The starting design was an antibody Fv modelled against a Cro-like repressor.

Target sequence: MCTSQVTFDYCKLRGRIVEKFGSQRAFADALKTSENQVSYKLNNKKKFEDREILHWCELLGIPDRDINLYFFTKSVQNV

Starting design: VH: EVQLVESGGGLVQPGGSLRLSCAASGFTLSRHYMHWVRQAPGKGLEWVGWIVVRFGVGDYADSVKGRFTISADTSKNTAYLQMNSLRAEDTAVYYCARDGHGLSYWGQGTLVTVSS VL: DIQMTQSPSSLSASVGDRVTITCRASQDIIDDLAWYQQKPGKAPKLLIYSASKLHSGVPSRFSGSGSGTDFTLTISSLQPEDFATYYCQQDMTYEETFGQGTKVEIK

All structures and binding effects described here were predicted by computation, not measured. Numbering is sequential along each chain rather than by an antibody scheme. Binder residues are marked VH or VL, and unmarked residues belong to the target.

The light chain sat over a lysine-rich target loop. VL Asp32 formed a salt bridge with Lys46, while VL Asp91, VL Glu96 and VH Asp99 paired with Lys47. VL Tyr94 and VH Tyr33 hydrogen-bonded to the backbone of Phe48. In CDR-H2, VH Val52, VH Phe55 and VH Val57 gathered around Phe72, and VH Arg54 paired with Asp64. Each mutant was built on and compared with the best design so far, called the template.

## Mutant 1: VL Tyr94Phe

Next to the template, the VL Tyr94Phe mutant was predicted to bind about equally well, and it was not retained. This CDR-L3 ring still lay against Phe8 and Lys47, but removing its hydroxyl eliminated the hydrogen bond to the Phe48 backbone. Either that bond contributed little, or new contacts, such as VH Trp50 with Phe8, offset its loss.

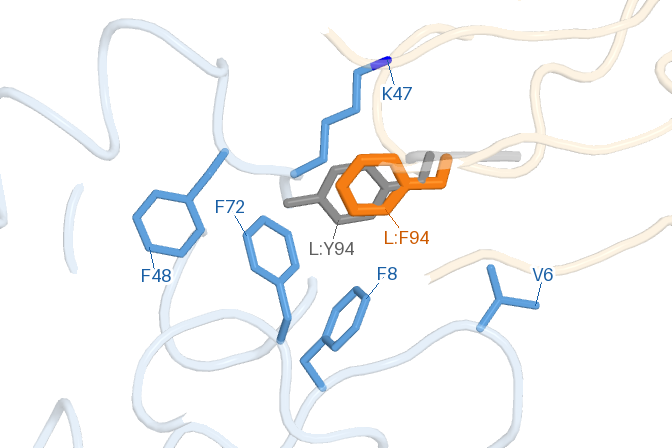
VL Tyr94Phe near target Phe8, Lys47 and Phe48, with the old side chain gray, the new one orange and target residues blue. Each close-up shows one of several predicted models, with close polar atoms joined by dashes; only those that persist from model to model count as bonds in the text.

## Mutant 2: VL Met92Val

Carrying VL Met92Val, the binder formed a stronger predicted interaction and became the template. The shorter CDR-L3 side chain gave up Lys45 but kept the contact with Lys46 and the backbone hydrogen bond to Lys47. Elsewhere, VH Phe55 reached Ile53 and Leu54, and VH Tyr33 gained a backbone hydrogen bond to Asp50. The compact, less flexible valine may have let the whole Fv settle more closely.

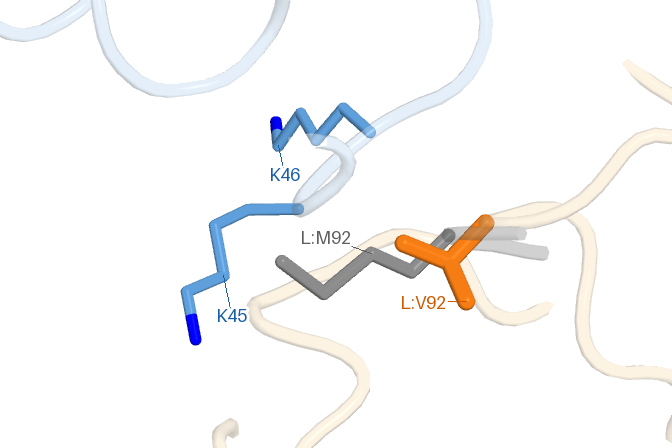
VL Met92Val beside target Lys45 and Lys46.

## Mutant 3: VH Tyr33Trp

VH Tyr33Trp brought a decline in predicted affinity and was discarded. The CDR-H1 tyrosine had rested on Phe48, Glu49 and Asp50, hydrogen-bonding to the backbone there. Tryptophan extended to Ile53 and Phe72 but lost those bonds, and VH Phe55 lost Ile53 and Leu54. The larger ring probably crowded its neighbor off this hydrophobic patch.

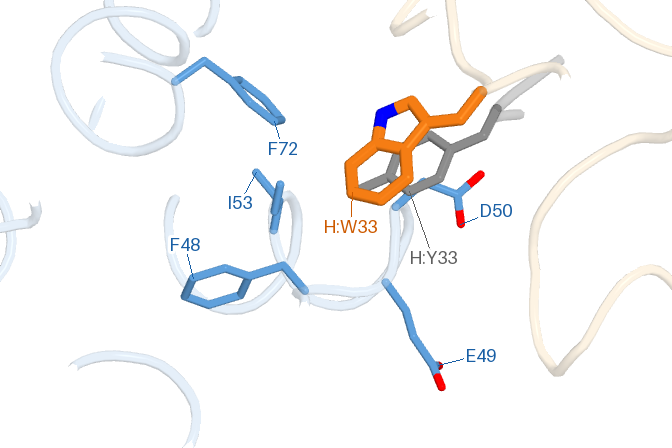
VH Tyr33Trp among target Phe48, Glu49, Asp50, Ile53 and Phe72.

## Mutant 4: VH Val57Ala

With VH Val57Ala, the computed affinity improved, and the mutation was carried forward. Alanine preserved the contact with Phe72, and the adjacent VH Gly56 gained a backbone hydrogen bond to Asn68. A smaller side chain plausibly allowed CDR-H2 to approach the target more closely.

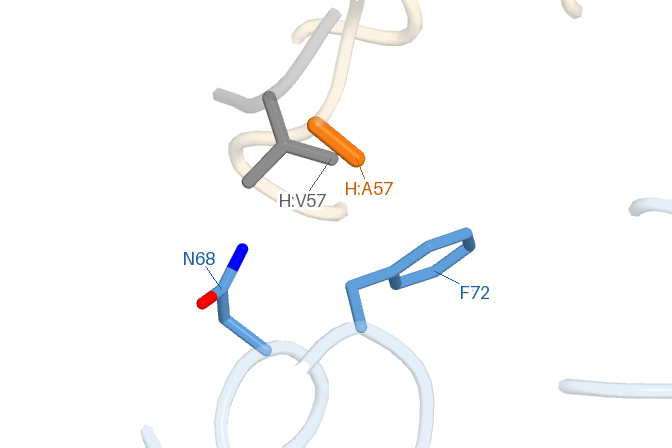
VH Val57Ala with target Asn68 and Phe72.

## Mutant 5: VL Tyr94Trp

VL Tyr94Trp was classified as strongly affinity-reducing in the prediction and was rejected. Tryptophan still touched Phe8, Lys47 and Phe72, but merely leaned on Phe48 where tyrosine had hydrogen-bonded to it. The bond from VH Gly56 to Asn68 also disappeared. Because phenylalanine had been tolerated without a hydroxyl, excess bulk was the likelier cause.

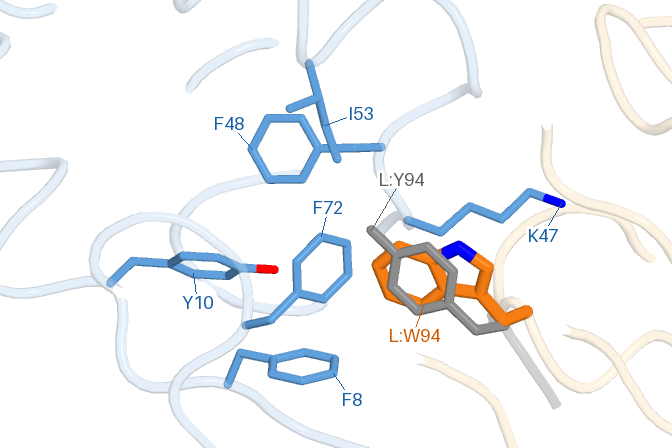
VL Tyr94Trp among target Phe8, Tyr10, Lys47, Phe48 and Phe72.

## Mutant 6: VH Gly58Asp

The VH Gly58Asp mutant was predicted to bind less well than the template, which stayed in place. The CDR-H2 glycine had no stable contact in the template, and aspartate only grazed Lys74, forming no salt bridge. VH Tyr33 lost its backbone hydrogen bond to Asp50 and VL Asp31 its salt bridge with Lys46, suggesting a small shift across the interface.

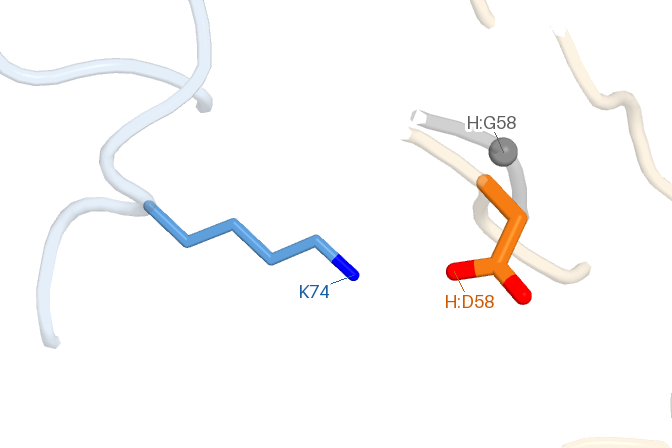
VH Gly58Asp near target Lys74.

## Mutant 7: VH Tyr33Phe/Gly100Asp, VL Ile30Phe/Tyr94Trp

Carrying VH Tyr33Phe/Gly100Asp and VL Ile30Phe/Tyr94Trp, the binder formed a far weaker predicted interaction and was dropped. VH Phe33 touched only Asp50, VH Asp100 found no steady partner, and VL Phe30 kept the contacts of isoleucine. VL Trp94 again lacked the bond to Phe48. Having caused a large decline alone, it may have sufficed here, so the other mutations could not be judged.

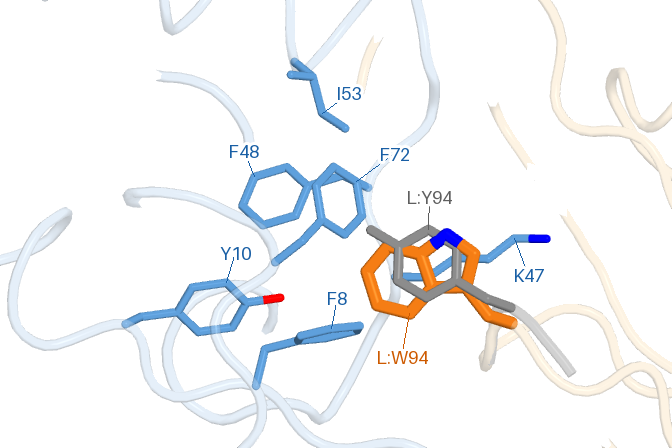
VL Tyr94Trp in this mutant, with target Phe8, Lys47, Phe48 and Phe72.

## Mutant 8: VH Tyr33Leu/Asp59Trp

VH Tyr33Leu/Asp59Trp produced a steep fall in predicted affinity, leaving the template unchanged. The mutations removed both the ring lying along Phe48 to Asp50 and the carboxylate that paired with Lys74. The complex could not be modelled reliably, so no new contacts were available to explain the loss.

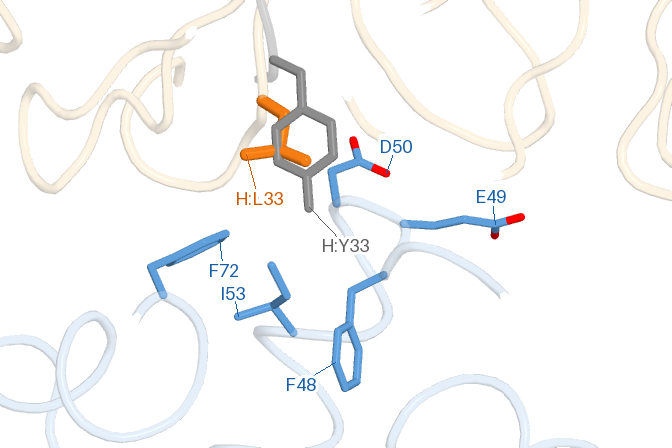
VH Tyr33Leu with target Phe48, Glu49 and Asp50.

## Mutant 9: VL Ile30Phe

For VL Ile30Phe, the computed affinity held steady, and the template was kept. Both side chains at this CDR-L1 position lay against Tyr40, Lys45 and Lys46, so the site appeared to accept either hydrophobic shape. VL Asp31 lost its salt bridge with Lys46, while VL Asp1 gained a hydrogen bond to Ser4.

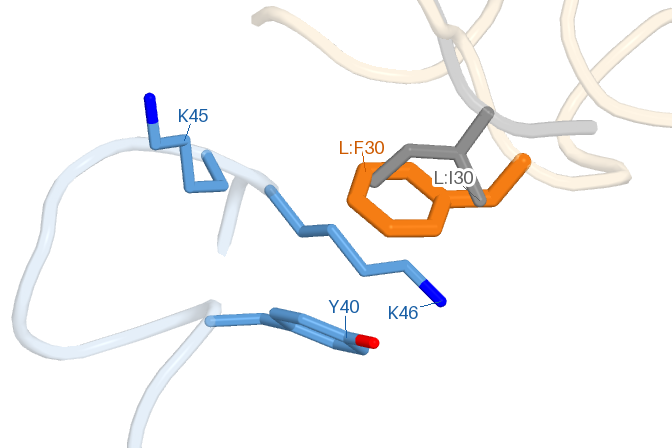
VL Ile30Phe beside target Tyr40, Lys45 and Lys46.

## Mutant 10: VH Arg31Ser/Tyr33Phe/Gly58Asp, VL Ile30Phe

VH Arg31Ser/Tyr33Phe/Gly58Asp with VL Ile30Phe was predicted to be affinity-enhancing, and all four mutations entered the template. VH Phe33 lost the bond to Phe48 but kept Glu49, Asp50 and its backbone hydrogen bond to Asp50. VH Ser31 brushed Asp50 and Leu54, VH Asp58 had no lasting contact, and VL Phe30 matched the contacts of isoleucine.

Individually, VH Gly58Asp had been unfavorable and VL Ile30Phe neutral. Removing an arginine near the positively charged Arg51 may have helped, but the contacts did not explain the gain, and no single mutation could be credited.

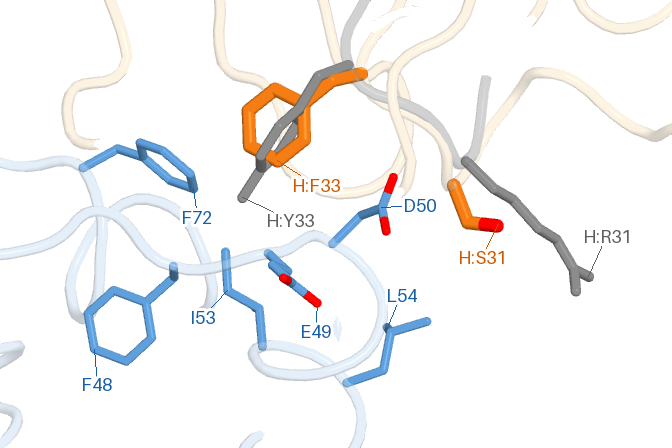
VH Arg31Ser/Tyr33Phe with target Phe48, Glu49, Asp50 and Leu54.

## Mutant 11: VH Phe33Lys/His101Trp, VL Phe30Leu/Val92Asp

The mutant combining VH Phe33Lys/His101Trp and VL Phe30Leu/Val92Asp was predicted to bind far worse than the template and was discarded. No dependable binding geometry emerged. Charges replaced the nonpolar side chains facing Glu49, Asp50 and Lys46, and a bulky ring was added near Arg51. Although the charges looked complementary, they may have cost more in packing and desolvation than they returned. The individual effects could not be separated.

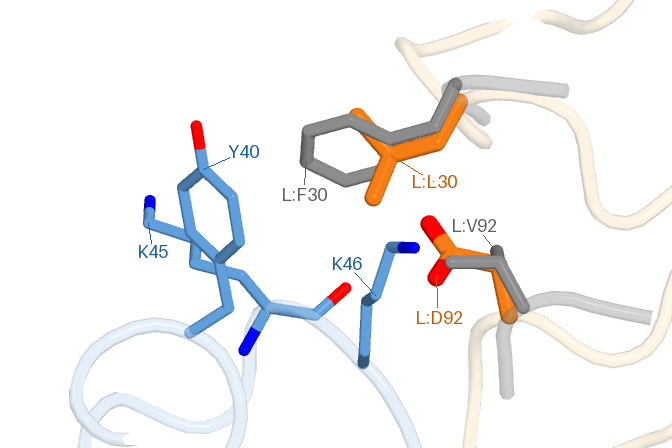
VL Phe30Leu/Val92Asp laid onto the template's pose, beside target Tyr40, Lys45 and Lys46.

## Mutant 12: VH Phe33Asn

Carrying VH Phe33Asn, the binder formed a much weaker modelled interaction and was not retained. Phenylalanine had covered Glu49 and Asp50, whereas asparagine scarcely reached Asp50. The salt bridge from VH Arg54 to Asp64 and the bond from VH Gly56 to Asn68 were lost too, suggesting that the ring helped seat the heavy chain.

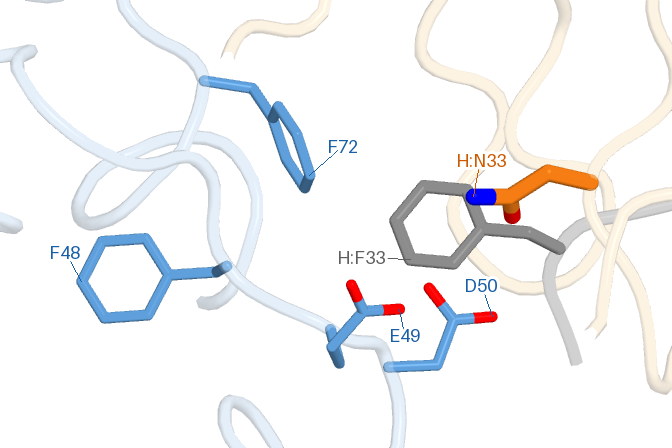
VH Phe33Asn with target Phe48, Glu49, Asp50 and Phe72.

## Mutant 13: VH His32Tyr, VL Glu96Tyr

VH His32Tyr with VL Glu96Tyr improved the predicted affinity, and this mutant became the template. The CDR-H1 histidine had only skimmed Asp50, whereas VH Tyr32 lay against Arg51, to which VH Ser31 now hydrogen-bonded. In CDR-L3, VL Tyr96 rested on Lys47 in place of a salt bridge, and VH Asp99 and VL Asp91 also lost their bridges to that lysine.

Aromatic rings suit the long aliphatic stems and cationic tips of arginine and lysine, which may explain why the ion pairs were dispensable. Neither mutation was tested alone.

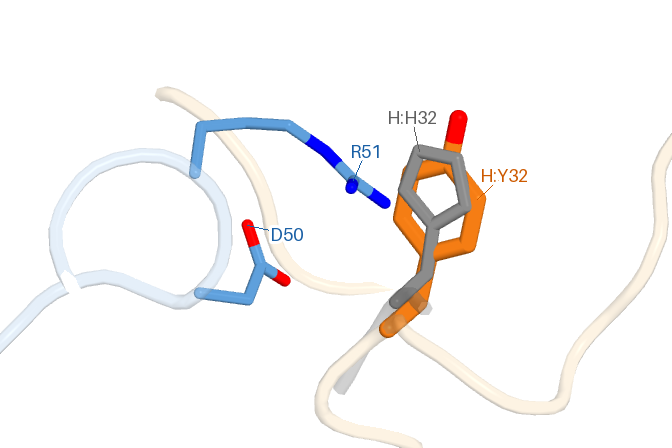
VH His32Tyr beside target Asp50 and Arg51.

## Mutant 14: VH Ala57Asn, VL Phe30Leu

For VH Ala57Asn with VL Phe30Leu, the computed affinity declined, and neither mutation was kept. VH Asn57 still met Phe72, and VL Leu30 still met Tyr40 and Lys46, so the contacts offered no clear explanation. A larger, polar group beside Phe72 could have been unfavorable, consistent with the earlier preference for alanine, but its effect was not isolated.

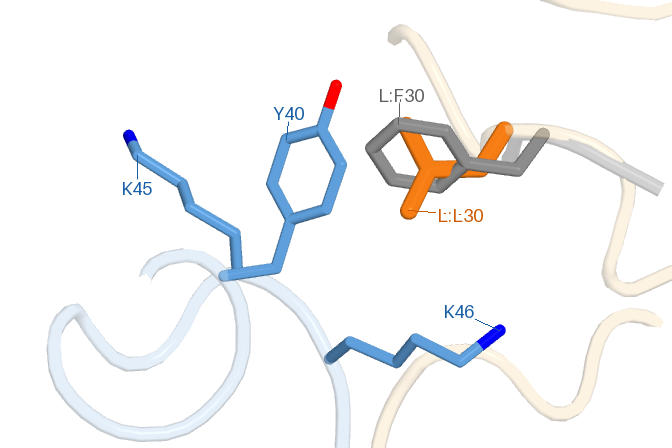
VL Phe30Leu beside target Tyr40, Lys45 and Lys46.

## Mutant 15: VL Glu95Asp

VL Glu95Asp was classified as affinity-neutral in the prediction and was not adopted. The CDR-L3 glutamate had made only glancing contact with Ser4, Gln5 and Val6, and the shorter aspartate made no persistent contact. This position apparently contributed little.

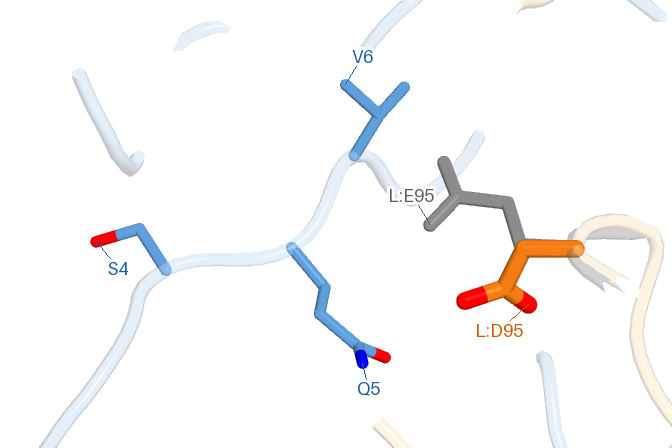
VL Glu95Asp near target Ser4, Gln5 and Val6.

## Mutant 16: VH Phe55Tyr

Compared with the template, the VH Phe55Tyr mutant was predicted to bind worse and was rejected. Phenylalanine had nestled among Asp50, Ile53, Leu54, Ile67 and Phe72. Tyrosine added a hydrogen bond to the Asp50 backbone but lost Leu54, and both VH Ser31 and VH Tyr32 parted from Arg51. Accommodating a hydroxyl in this largely nonpolar site probably displaced CDR-H1.

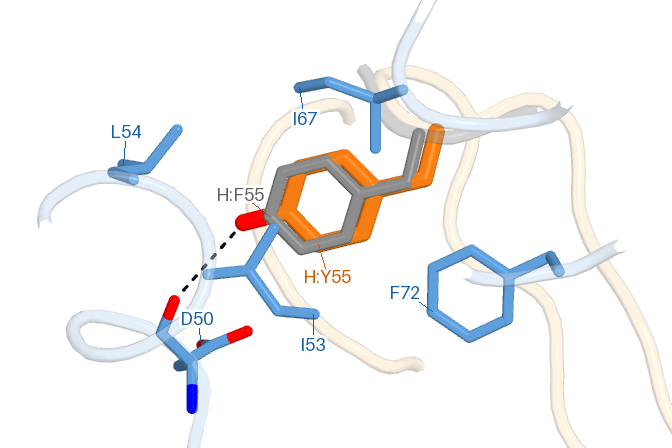
VH Phe55Tyr among target Asp50, Ile53, Leu54, Ile67 and Phe72.

## Mutant 17: VH Phe33Ala

Carrying VH Phe33Ala, the binder formed a far weaker predicted interaction, and the template stood. Alanine held neither Glu49 nor Asp50, and the CDR-H1 contacts with Arg51 vanished. A new salt bridge from VH Asp58 to Lys74 did not compensate. As with asparagine, a small side chain seemed unable to replace the ring.

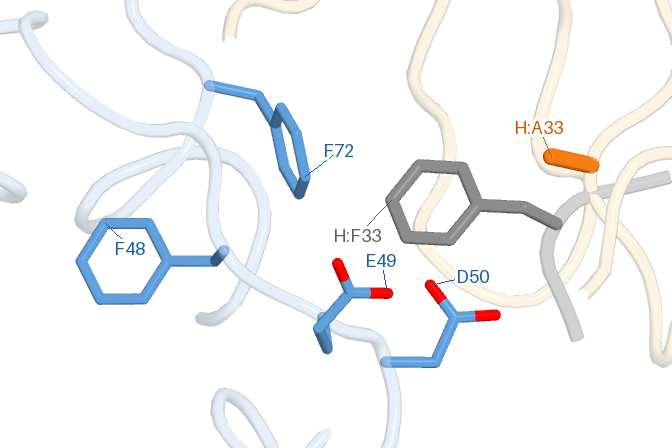
VH Phe33Ala with target Phe48, Glu49, Asp50 and Phe72.

## Mutant 18: VL Phe30Tyr

VL Phe30Tyr showed essentially no departure from the template in predicted affinity and was not carried forward. Tyrosine kept Tyr40 and Lys46 and added Lys45, while VL Asp31 regained its salt bridge with Lys46. These additions brought no evident benefit, consistent with a permissive site.

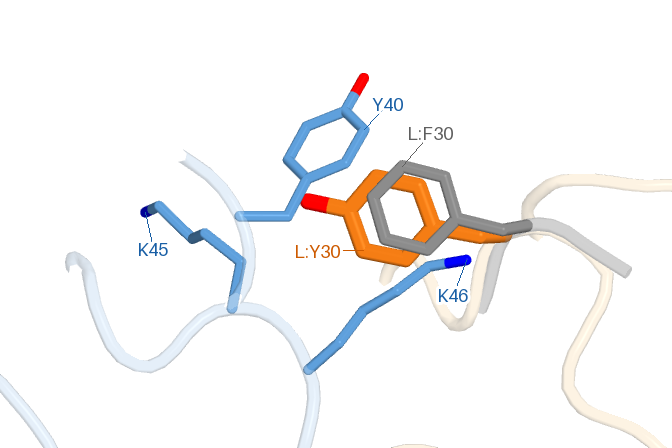
VL Phe30Tyr beside target Tyr40, Lys45 and Lys46.

## Final design and target preferences

The best design was mutant 13, which carried VH Arg31Ser/His32Tyr/Tyr33Phe/Val57Ala/Gly58Asp and VL Ile30Phe/Met92Val/Glu96Tyr. It was predicted to bind far better than the starting design, and its interface was modelled with confidence.

Final design: VH: EVQLVESGGGLVQPGGSLRLSCAASGFTLSSYFMHWVRQAPGKGLEWVGWIVVRFGADDYADSVKGRFTISADTSKNTAYLQMNSLRAEDTAVYYCARDGHGLSYWGQGTLVTVSS VL: DIQMTQSPSSLSASVGDRVTITCRASQDIFDDLAWYQQKPGKAPKLLIYSASKLHSGVPSRFSGSGSGTDFTLTISSLQPEDFATYYCQQDVTYEYTFGQGTKVEIK

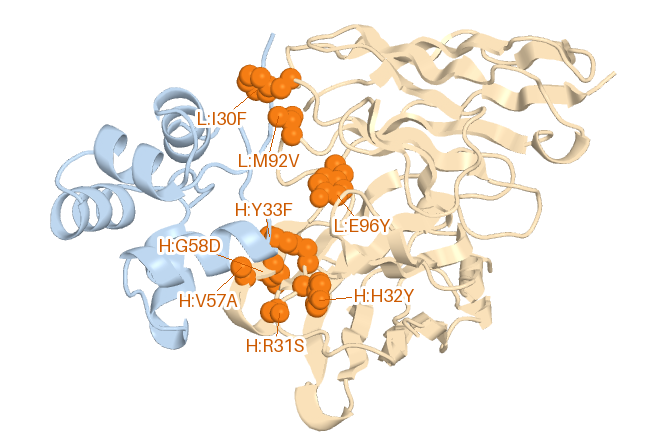
The final complex, with the target pale blue, the binder pale orange and side chains that differ from the start shown as orange spheres.

The predictions favored an interface carried by single aromatic rings: phenylalanine or tyrosine at VH 33 over Glu49 and Asp50, phenylalanine at VH 55 among Ile53, Leu54, Ile67 and Phe72, and tyrosine or phenylalanine at VL 94 between Phe8 and Lys47. Compact nonpolar residues were preferred nearby, with alanine at VH 57 against Phe72 and valine at VL 92 against Lys46. Tyrosines at VH 32 and VL 96 were favored as a pair against Arg51 and Lys47, while salt bridges from VH Arg54 to Asp64 and VL Asp32 to Lys46 persisted. VL 30 accepted isoleucine, phenylalanine or tyrosine, and VL 95 either acidic residue.

The predictions argued against tryptophan at VH 33 or VL 94, small side chains at VH 33 and a hydroxyl on the VH 55 ring. They also gave no support for sacrificing well-fitted nonpolar contacts to gain an extra hydrogen bond or salt bridge.